Student: What surface of the target does this nanobody cover?

Tutor: It covers a patch of loops and short strands, mixing aromatic, aliphatic and charged side chains, on a putative T6SS immunity periplasmic lipoprotein from Erwinia. All structures and changes in binding here are computed, not measured.

Student: The target sequence is: MKKSLFLFMVMMLLSGCGLQDYPVFRYQGEVFVPDDNLVCIKSASNDMLTFYTISSTEDDHKTDLAVGRDIKKQYPDTCIRLVLTPGVEYTMLYILNGVKYRVVFDSNGTINRSP

The starting nanobody, numbered sequentially rather than by an antibody scheme, is: QVQLQESGGGLVQAGESLRLSCAASGGTSSIEWMGWFRQAPGKEREFVASIFWDDGATYAMDFVKGRFTISRDNSKNTLYLQMNSLKPEDTAVYYCAAVTATSSRTRLTSKRYWGQGTQVTVSS

The two are predicted to dock like this:
């Protein structure tokens, strides 16, 4: 019982994903944009995608435009449908093989590495 | 600049096969990936499949999975689409695209080039 209460408190301290997600998602992600309505996570044949969120500068990242939680998708099934607006910068956070990635991209597939 | 020329389209019966080709020329050394798109009459253009030029990784939409195979010949800078078990709903203009990537310390800048398209018509 005391160990369960301790784990519960630790989980509550980690619940703020918005403004605090940058230190947790440390690895540079890699995506490509086949069309203006699809963004794909570049993955390898054994990679397992289990989580993603996409937000944008349109509302200062206040809402998720797309989200996948507790999913199980493997290469090549790692594409996400989302209509991308020209001039808008998108941030995806994702977990691939347990590794936490962050990537910033636009509707042309240009990746900004300077967050 | 990358220039793209599609070929291999035509009229076929349902159940038959076609192979599309796309030859890339010009500034091809920075190609990151190439892919096929299609546009049926009265519909928006849609992504079909892509292949990365460095490692050969492929991505394909579910509606063609198991029937279409994308491949490449890097020595000829040529992209292929093998289309098997064709259906009338596969009737479309098929476009080749190439995406180049230019890397800097702060950005990976993508640029896209299109071919003029090749018509595929599948009759029932």
């Amino acid at each position: 019982m005391k160990k369960s209460l301790f784990l519960f408190m630790v989980m509550m301290l980690l619940s703020g994903c918005g403004l605090q997600d940058y230190p947790v998602f440390r690895y540079q992600g890699e995506v490509f944009v086949p069309d203006d309505n699809l963004v794909c996570i570049k993955s390898a044949s054994n990679d397992m995608l289990t989580f993603y969120t996409i937000s944008s500068t349109e509302d200062d990242h206040k809402t998720d435009l797309a989200v996948g939680r507790d999913i199980k998708k493997q290469y090549p099934d790692t594409c996400i449908r989302l209509v991308l607006t020209p001039g808008v910068e998108y941030t995806m956070l994702y977990i691939l093989n347990g590794v936490k990635y962050r990537v910033v991209f636009d509707s042309n597939g240009t990746i900004n590495r300077s967050p | 600049q990358v220039q793209l020329q599609e070929s291999g389209g035509g009229l076929v019966q349902a159940g038959e096969s076609l192979r599309l080709s796309c030859a890339a020329s010009g500034g091809t050394s920075s190609i990151e990936w190439m892919g096929w798109f299609r546009q049926a009459p009265g519909k928006e253009r849609e992504f079909v499949a892509s292949i990365f030029w460095d490692d050969g990784a492929t991505y394909a939409m579910d509606f063609v999975k198991g029937r279409f195979t994308i491949s490449r010949d890097n020595s000829k800078n040529t992209l292929y689409l093998q289309m098997n078990s064709l259906k009338p709903e596969d009737t479309a203009v098929y476009y080749c695209a190439a995406v180049t990537a230019t890397s800097s310390r702060t950005r990976l800048t993508s640029k896209r080039y299109w071919g003029q398209g090749t018509q595929v018509t599948v009759s029932s």

What does R112K do?

Tutor: The binder's R112, in CDR3, hydrogen-bonds to the backbone of target V33 and P34. The mutation is predicted to be harmless, but the start remains the running best. Lysine keeps the bond to P34, which may be enough.

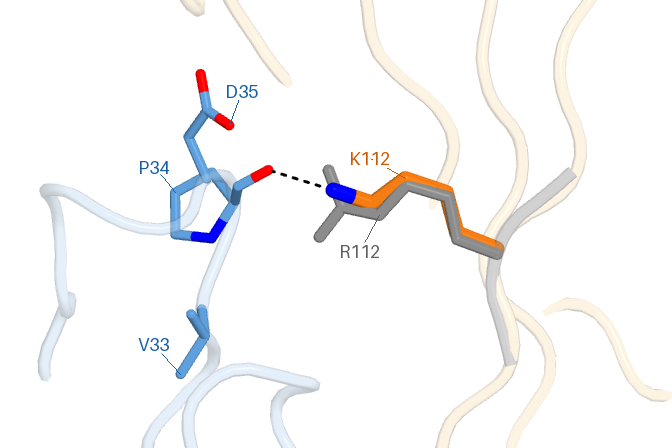
R112K beside target V33, P34 and D35, with the old side chain gray, the new one orange and target residues blue. Each close-up shows one of several predicted models, with close polar atoms joined by dashes; the text goes by what most predictions agree on, which may be fewer bonds.

Student: What about F52V with Y59F?

Tutor: In CDR2, F52 rests against target F32 and K42, while Y59 touches F32, Y75 and P76 and bonds to the S43 backbone. Predicted affinity falls sharply. No reliable pose emerges, and neither mutation can be singled out.

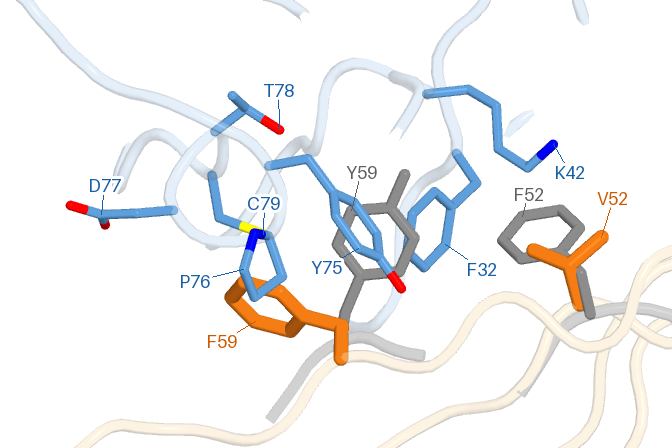
F52V and Y59F laid onto the earlier pose, near target F32, K42 and Y75.

Student: And F52D alone?

Tutor: This removes the ring lying against target F32 and K42, and the modelled interaction gets much weaker. The binder cannot be placed with confidence; a charge probably suits that aromatic neighbour poorly.

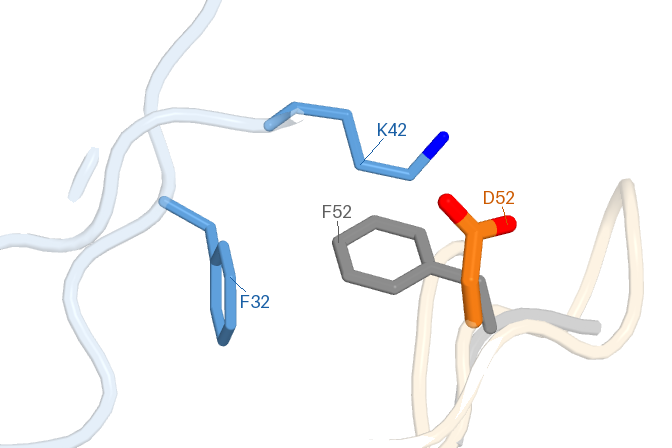
F52D laid onto the earlier pose, beside target F32 and K42.

Student: How does F52L with L108F fare?

Tutor: Besides F52, this changes CDR3's L108, which touches target I111 and pairs with its backbone. The variant is expected to be a far weaker binder. It sits differently, with L52 on target Y27 and V99, and F108 on Q28, E30 and R113. Staying hydrophobic apparently does not guarantee the original fit.

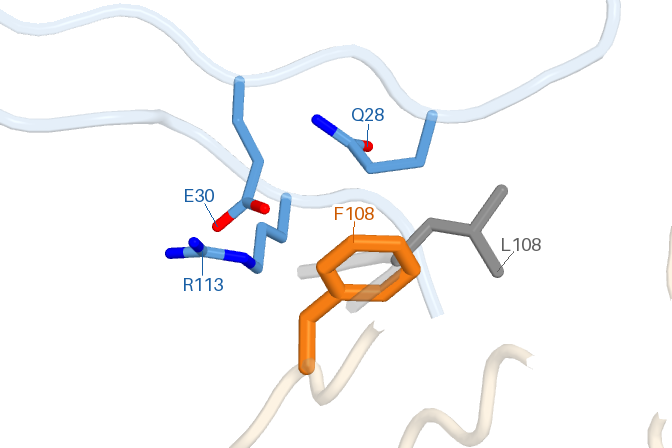
L108F near target Q28, E30 and R113, with the old binder laid onto the new pose.

Student: What happens with S50V and L108R?

Tutor: The binder's S50 only grazes target F32, and L108 lies against I111. Predicted affinity rises, and both mutations enter the running best. R108 keeps the I111 contacts, touches F32, forms a salt bridge with E30 and bonds to the backbone of V31 and G109. V50 makes no consistent contact, and the binder's Y59 leaves F32. Arginine's long stem and charged tip plausibly help, though this variant does not isolate them.

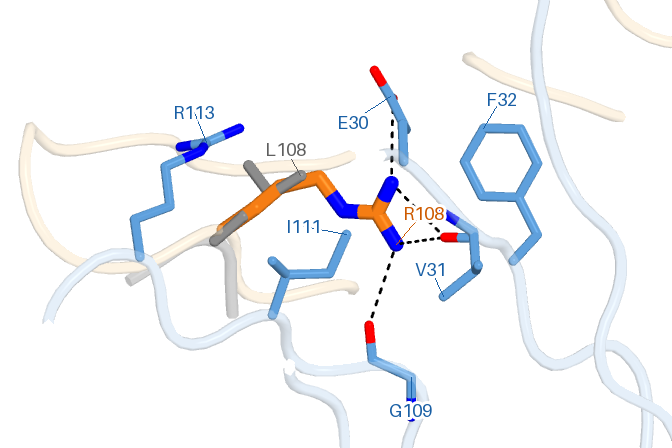
L108R among target E30, V31, F32, G109 and I111.

Student: What about S103D with T109S?

Tutor: These CDR3 residues just brush target R113 and T110, respectively. The pair is predicted to be harmful. D103 gains a salt bridge with R113, while S109 stays marginal. However, R113 now lies near the binder's R108, and that repulsion, with contacts lost elsewhere, may outweigh the bridge.

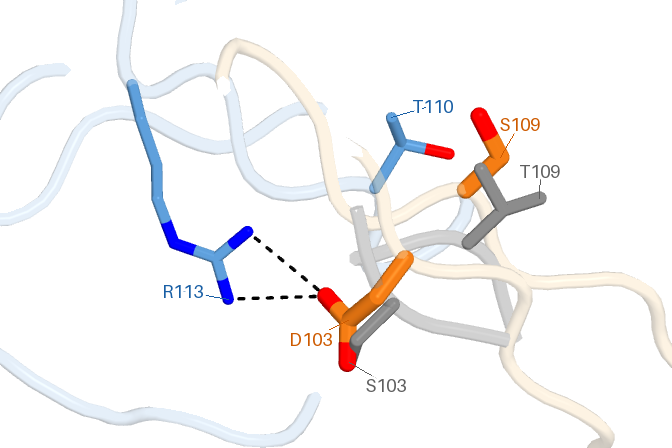
S103D and T109S beside target T110 and R113.

Student: And R112I?

Tutor: R112 still holds the backbone of target V33 and P34. Replacing it makes the modelled interaction much weaker. Isoleucine finds no lasting contact, probably because, unlike arginine or lysine, its side chain cannot donate a hydrogen bond.

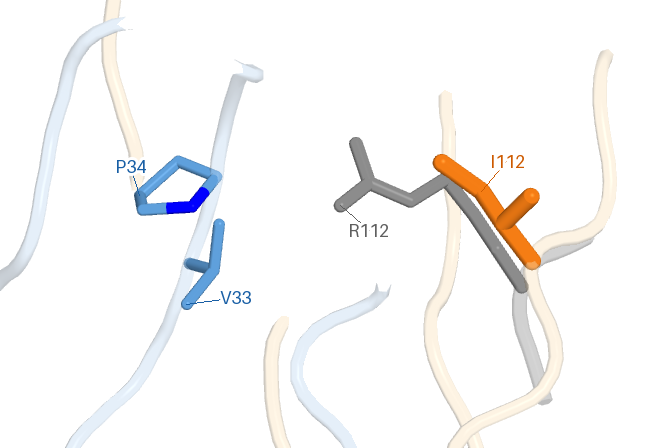
R112I beside target V33 and P34.

Student: What does Y59K do?

Tutor: In the running best, Y59 lies against target D77 and C79. Predicted affinity falls steeply. Lysine instead touches F32 and Y75 and bonds to T78, while the binder's framework F47 loses its hold on target D35. The tyrosine may help set how the whole binder sits.

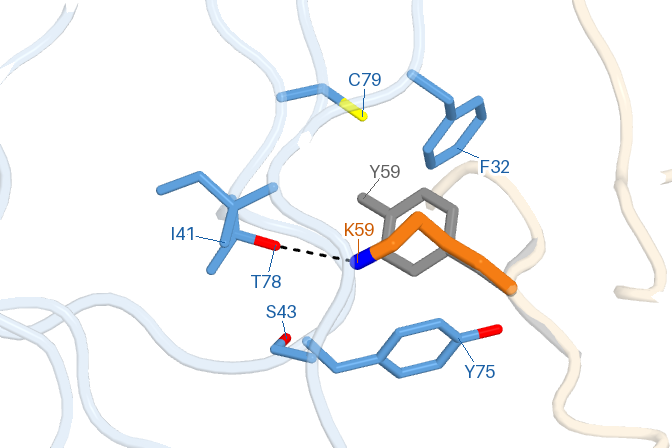
Y59K near target F32, Y75 and T78, with the old binder laid onto the new pose.

Student: How about F52Q with D55K?

Tutor: F52 contacts target F32, K42 and Y75; D55 forms a salt bridge with K42 and a hydrogen bond with Y75. A much weaker binder is expected. Q52 hardly reaches K42, and K55 has no stable partner. Lost packing and a reversed charge near K42 could both contribute.

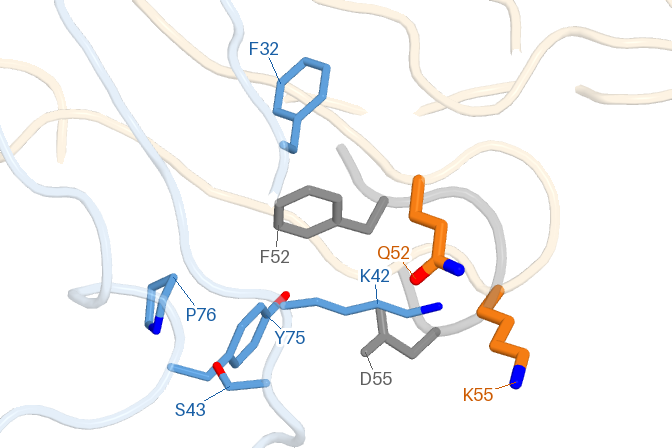
F52Q and D55K near target F32, K42 and Y75.

Student: And F52M?

Tutor: The same ring on target F32, K42 and Y75 is replaced. The modelled interaction gets stronger, so M52 joins the running best. Methionine keeps the F32 and K42 contacts, and the binder's V50 now meets F32 too. A flexible hydrophobic chain may let both settle around that ring.

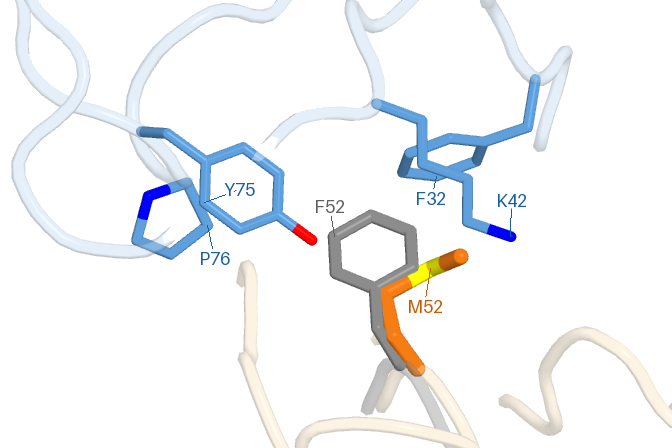
F52M beside target F32, K42, Y75 and P76.

Student: What does M52E do?

Tutor: M52 leans on target F32 and K42, and this mutation is predicted to be very harmful. Glutamate forms a salt bridge with K42 but leaves F32, and the binder's D54 loses its own bridge to K42. Nonpolar contact seems to matter more here than charge pairing.

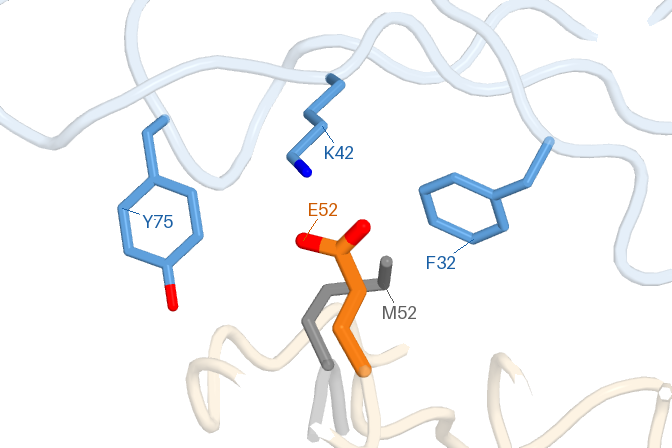
M52E beside target F32, K42 and Y75.

Student: What about V50S with R108P?

Tutor: V50 touches target F32, and R108 engages E30, V31, G109 and I111. Predicted affinity falls a long way. The pose changes, and neither new residue holds a contact. Proline lacks both arginine's charge and a backbone NH, a plausible cause, although V50S may share the blame.

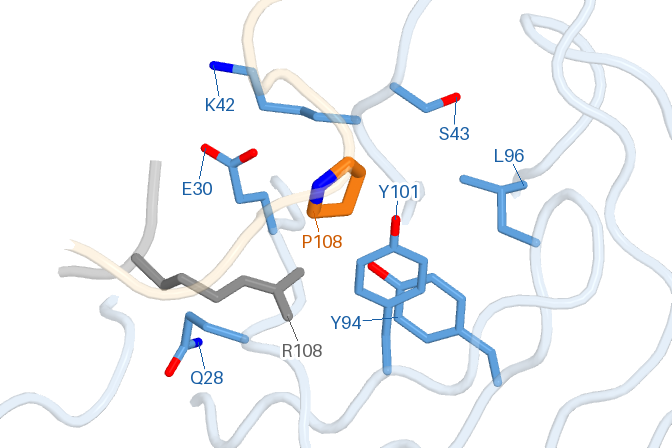
R108P near target Q28, E30 and K42, with the old binder laid onto the new pose.

Student: And Y59Q with R107N?

Tutor: Y59 sits on target D77 and C79, and CDR3's R107 on T110. The modelled interaction gets far weaker. Q59 shifts to F32 and Y75, bonding to T78 and the I41 backbone, while N107 skims I111 and N112. The shift resembles Y59K, suggesting that new hydrogen bonds do not replace the ring's fit.

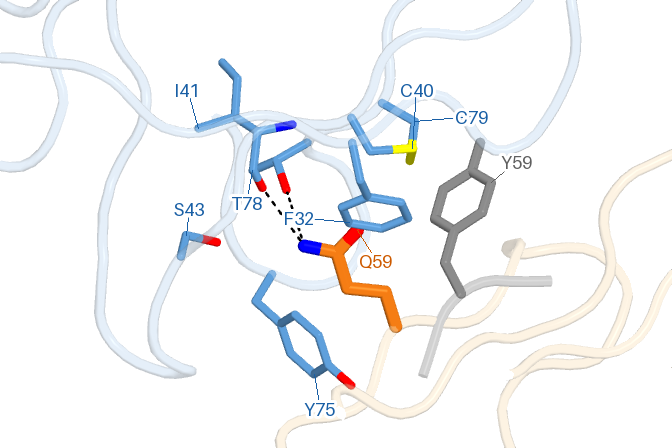
Y59Q near target F32, I41, Y75 and T78.

Student: What happens with S103I?

Tutor: S103 has only a glancing contact with target R113. Predicted affinity is essentially unchanged, and the running best stands. Isoleucine makes no regular contact, so this position is probably peripheral.

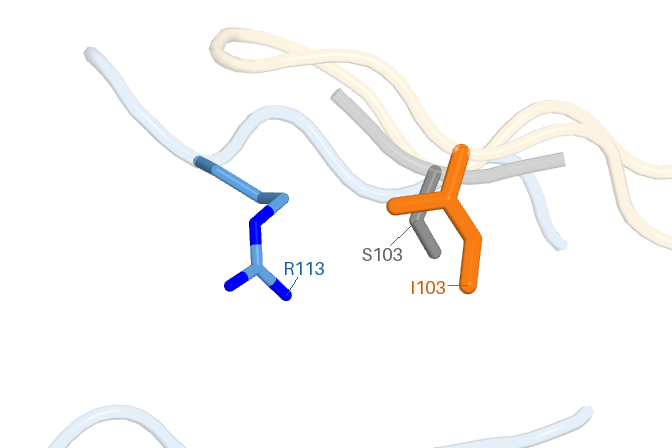
S103I beside target R113.

Student: And Y59S?

Tutor: This takes the ring away from target D77 and C79, and the variant is expected to be a much weaker binder. There is no trustworthy pose to inspect, but serine is presumably too small to fill the space.

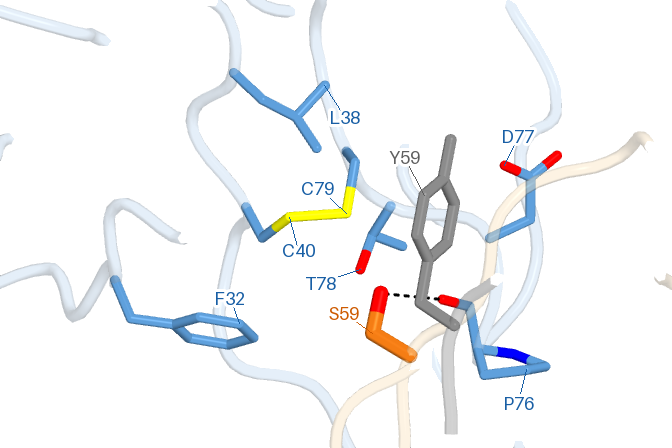
Y59S laid onto the earlier pose, near target P76, D77 and C79.

Student: How does S104A with R108F fare?

Tutor: The backbone of S104 bonds to target R113, while R108 links E30, V31, G109 and I111. Predicted affinity falls greatly. A104 loses its contact. F108 keeps both I111 interactions and touches R113, but lacks arginine's salt bridge and side-chain hydrogen bonds, which likely explains part of the loss.

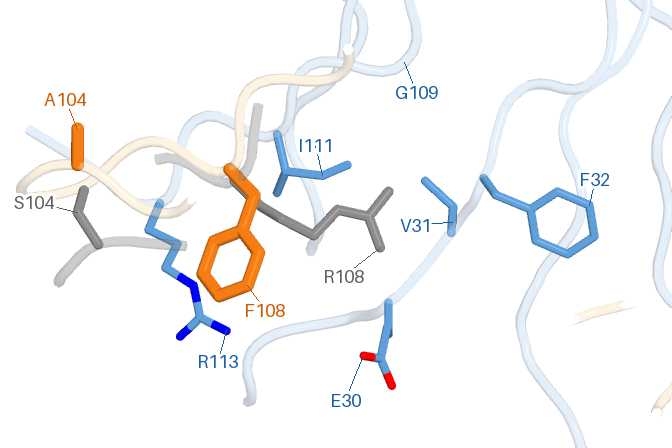
S104A and R108F near target E30, I111 and R113.

Student: What about S110I with R112T?

Tutor: Both old residues bond to target backbone, S110 at G109 and R112 at V33 and P34. Together the mutations are predicted to be very harmful. I110 merely rests against G109, and T112 has no dependable contact. Given R112I, the loss at 112 could be sufficient.

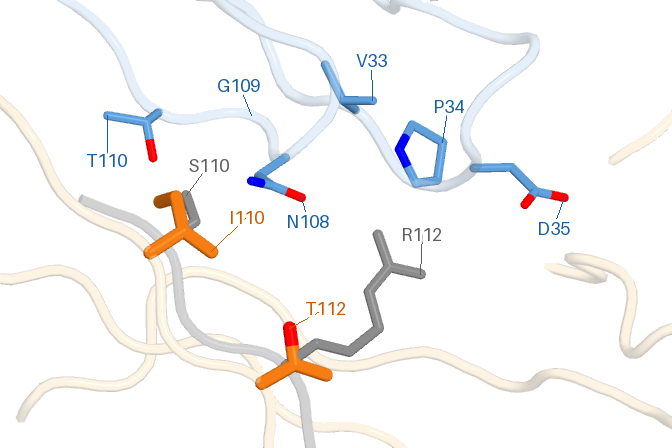
S110I and R112T near target V33, P34 and G109.

Student: And D55Y with Y59L?

Tutor: D55 hydrogen-bonds to target Y75, and Y59 covers D77 and C79. The modelled interaction gets weaker. Y55 scarcely meets K42, L59 touches P76 and C79, and the binder's D54 loses its salt bridge. The drop is smaller than in other variants at 59, perhaps because leucine preserves some packing on C79.

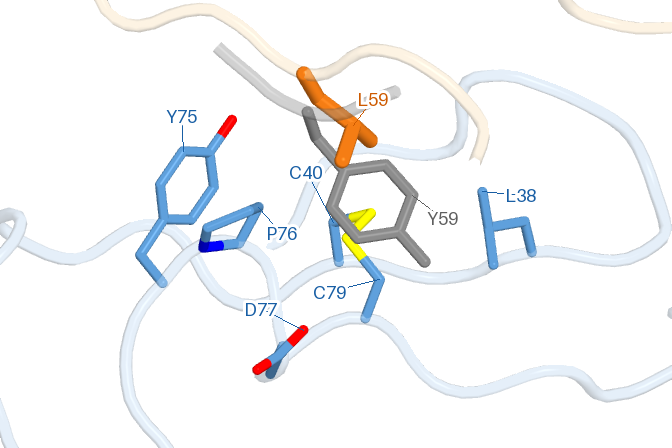
Y59L near target P76, D77 and C79.

Student: Which design is best overall?

Tutor: The one carrying S50V, F52M and L108R, which has a confidently modelled interface and is expected to be a far stronger binder than the start.

Its sequence is: QVQLQESGGGLVQAGESLRLSCAASGGTSSIEWMGWFRQAPGKEREFVAVIMWDDGATYAMDFVKGRFTISRDNSKNTLYLQMNSLKPEDTAVYYCAAVTATSSRTRRTSKRYWGQGTQVTVSS

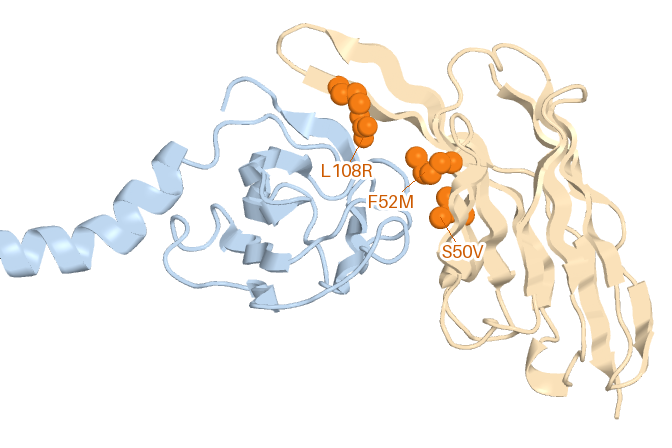
The final complex, with the target pale blue, the binder pale orange and side chains that differ from the start as orange spheres.

Student: So what does this target want from a binder?

Tutor: The predictions favor hydrophobic cover over target F32 and P34, supplied by the binder's V50 and M52 and the untested W33, F37 and F47. At 52, methionine does best, followed by phenylalanine. At 59, tyrosine beats every replacement tried. In CDR3, they favor arginine at 108, reaching target E30 and nearby backbone while pairing with I111, and a long hydrogen-bond donor at 112, either arginine or, as tested in the starting design, lysine.

They argue against acidic residues at 52, lysine or serine at 59, and isoleucine at 112. Proline or phenylalanine at 108 also looks unfavorable, though only paired mutations test them. A new salt bridge does not appear worth the loss of existing packing and hydrogen bonds.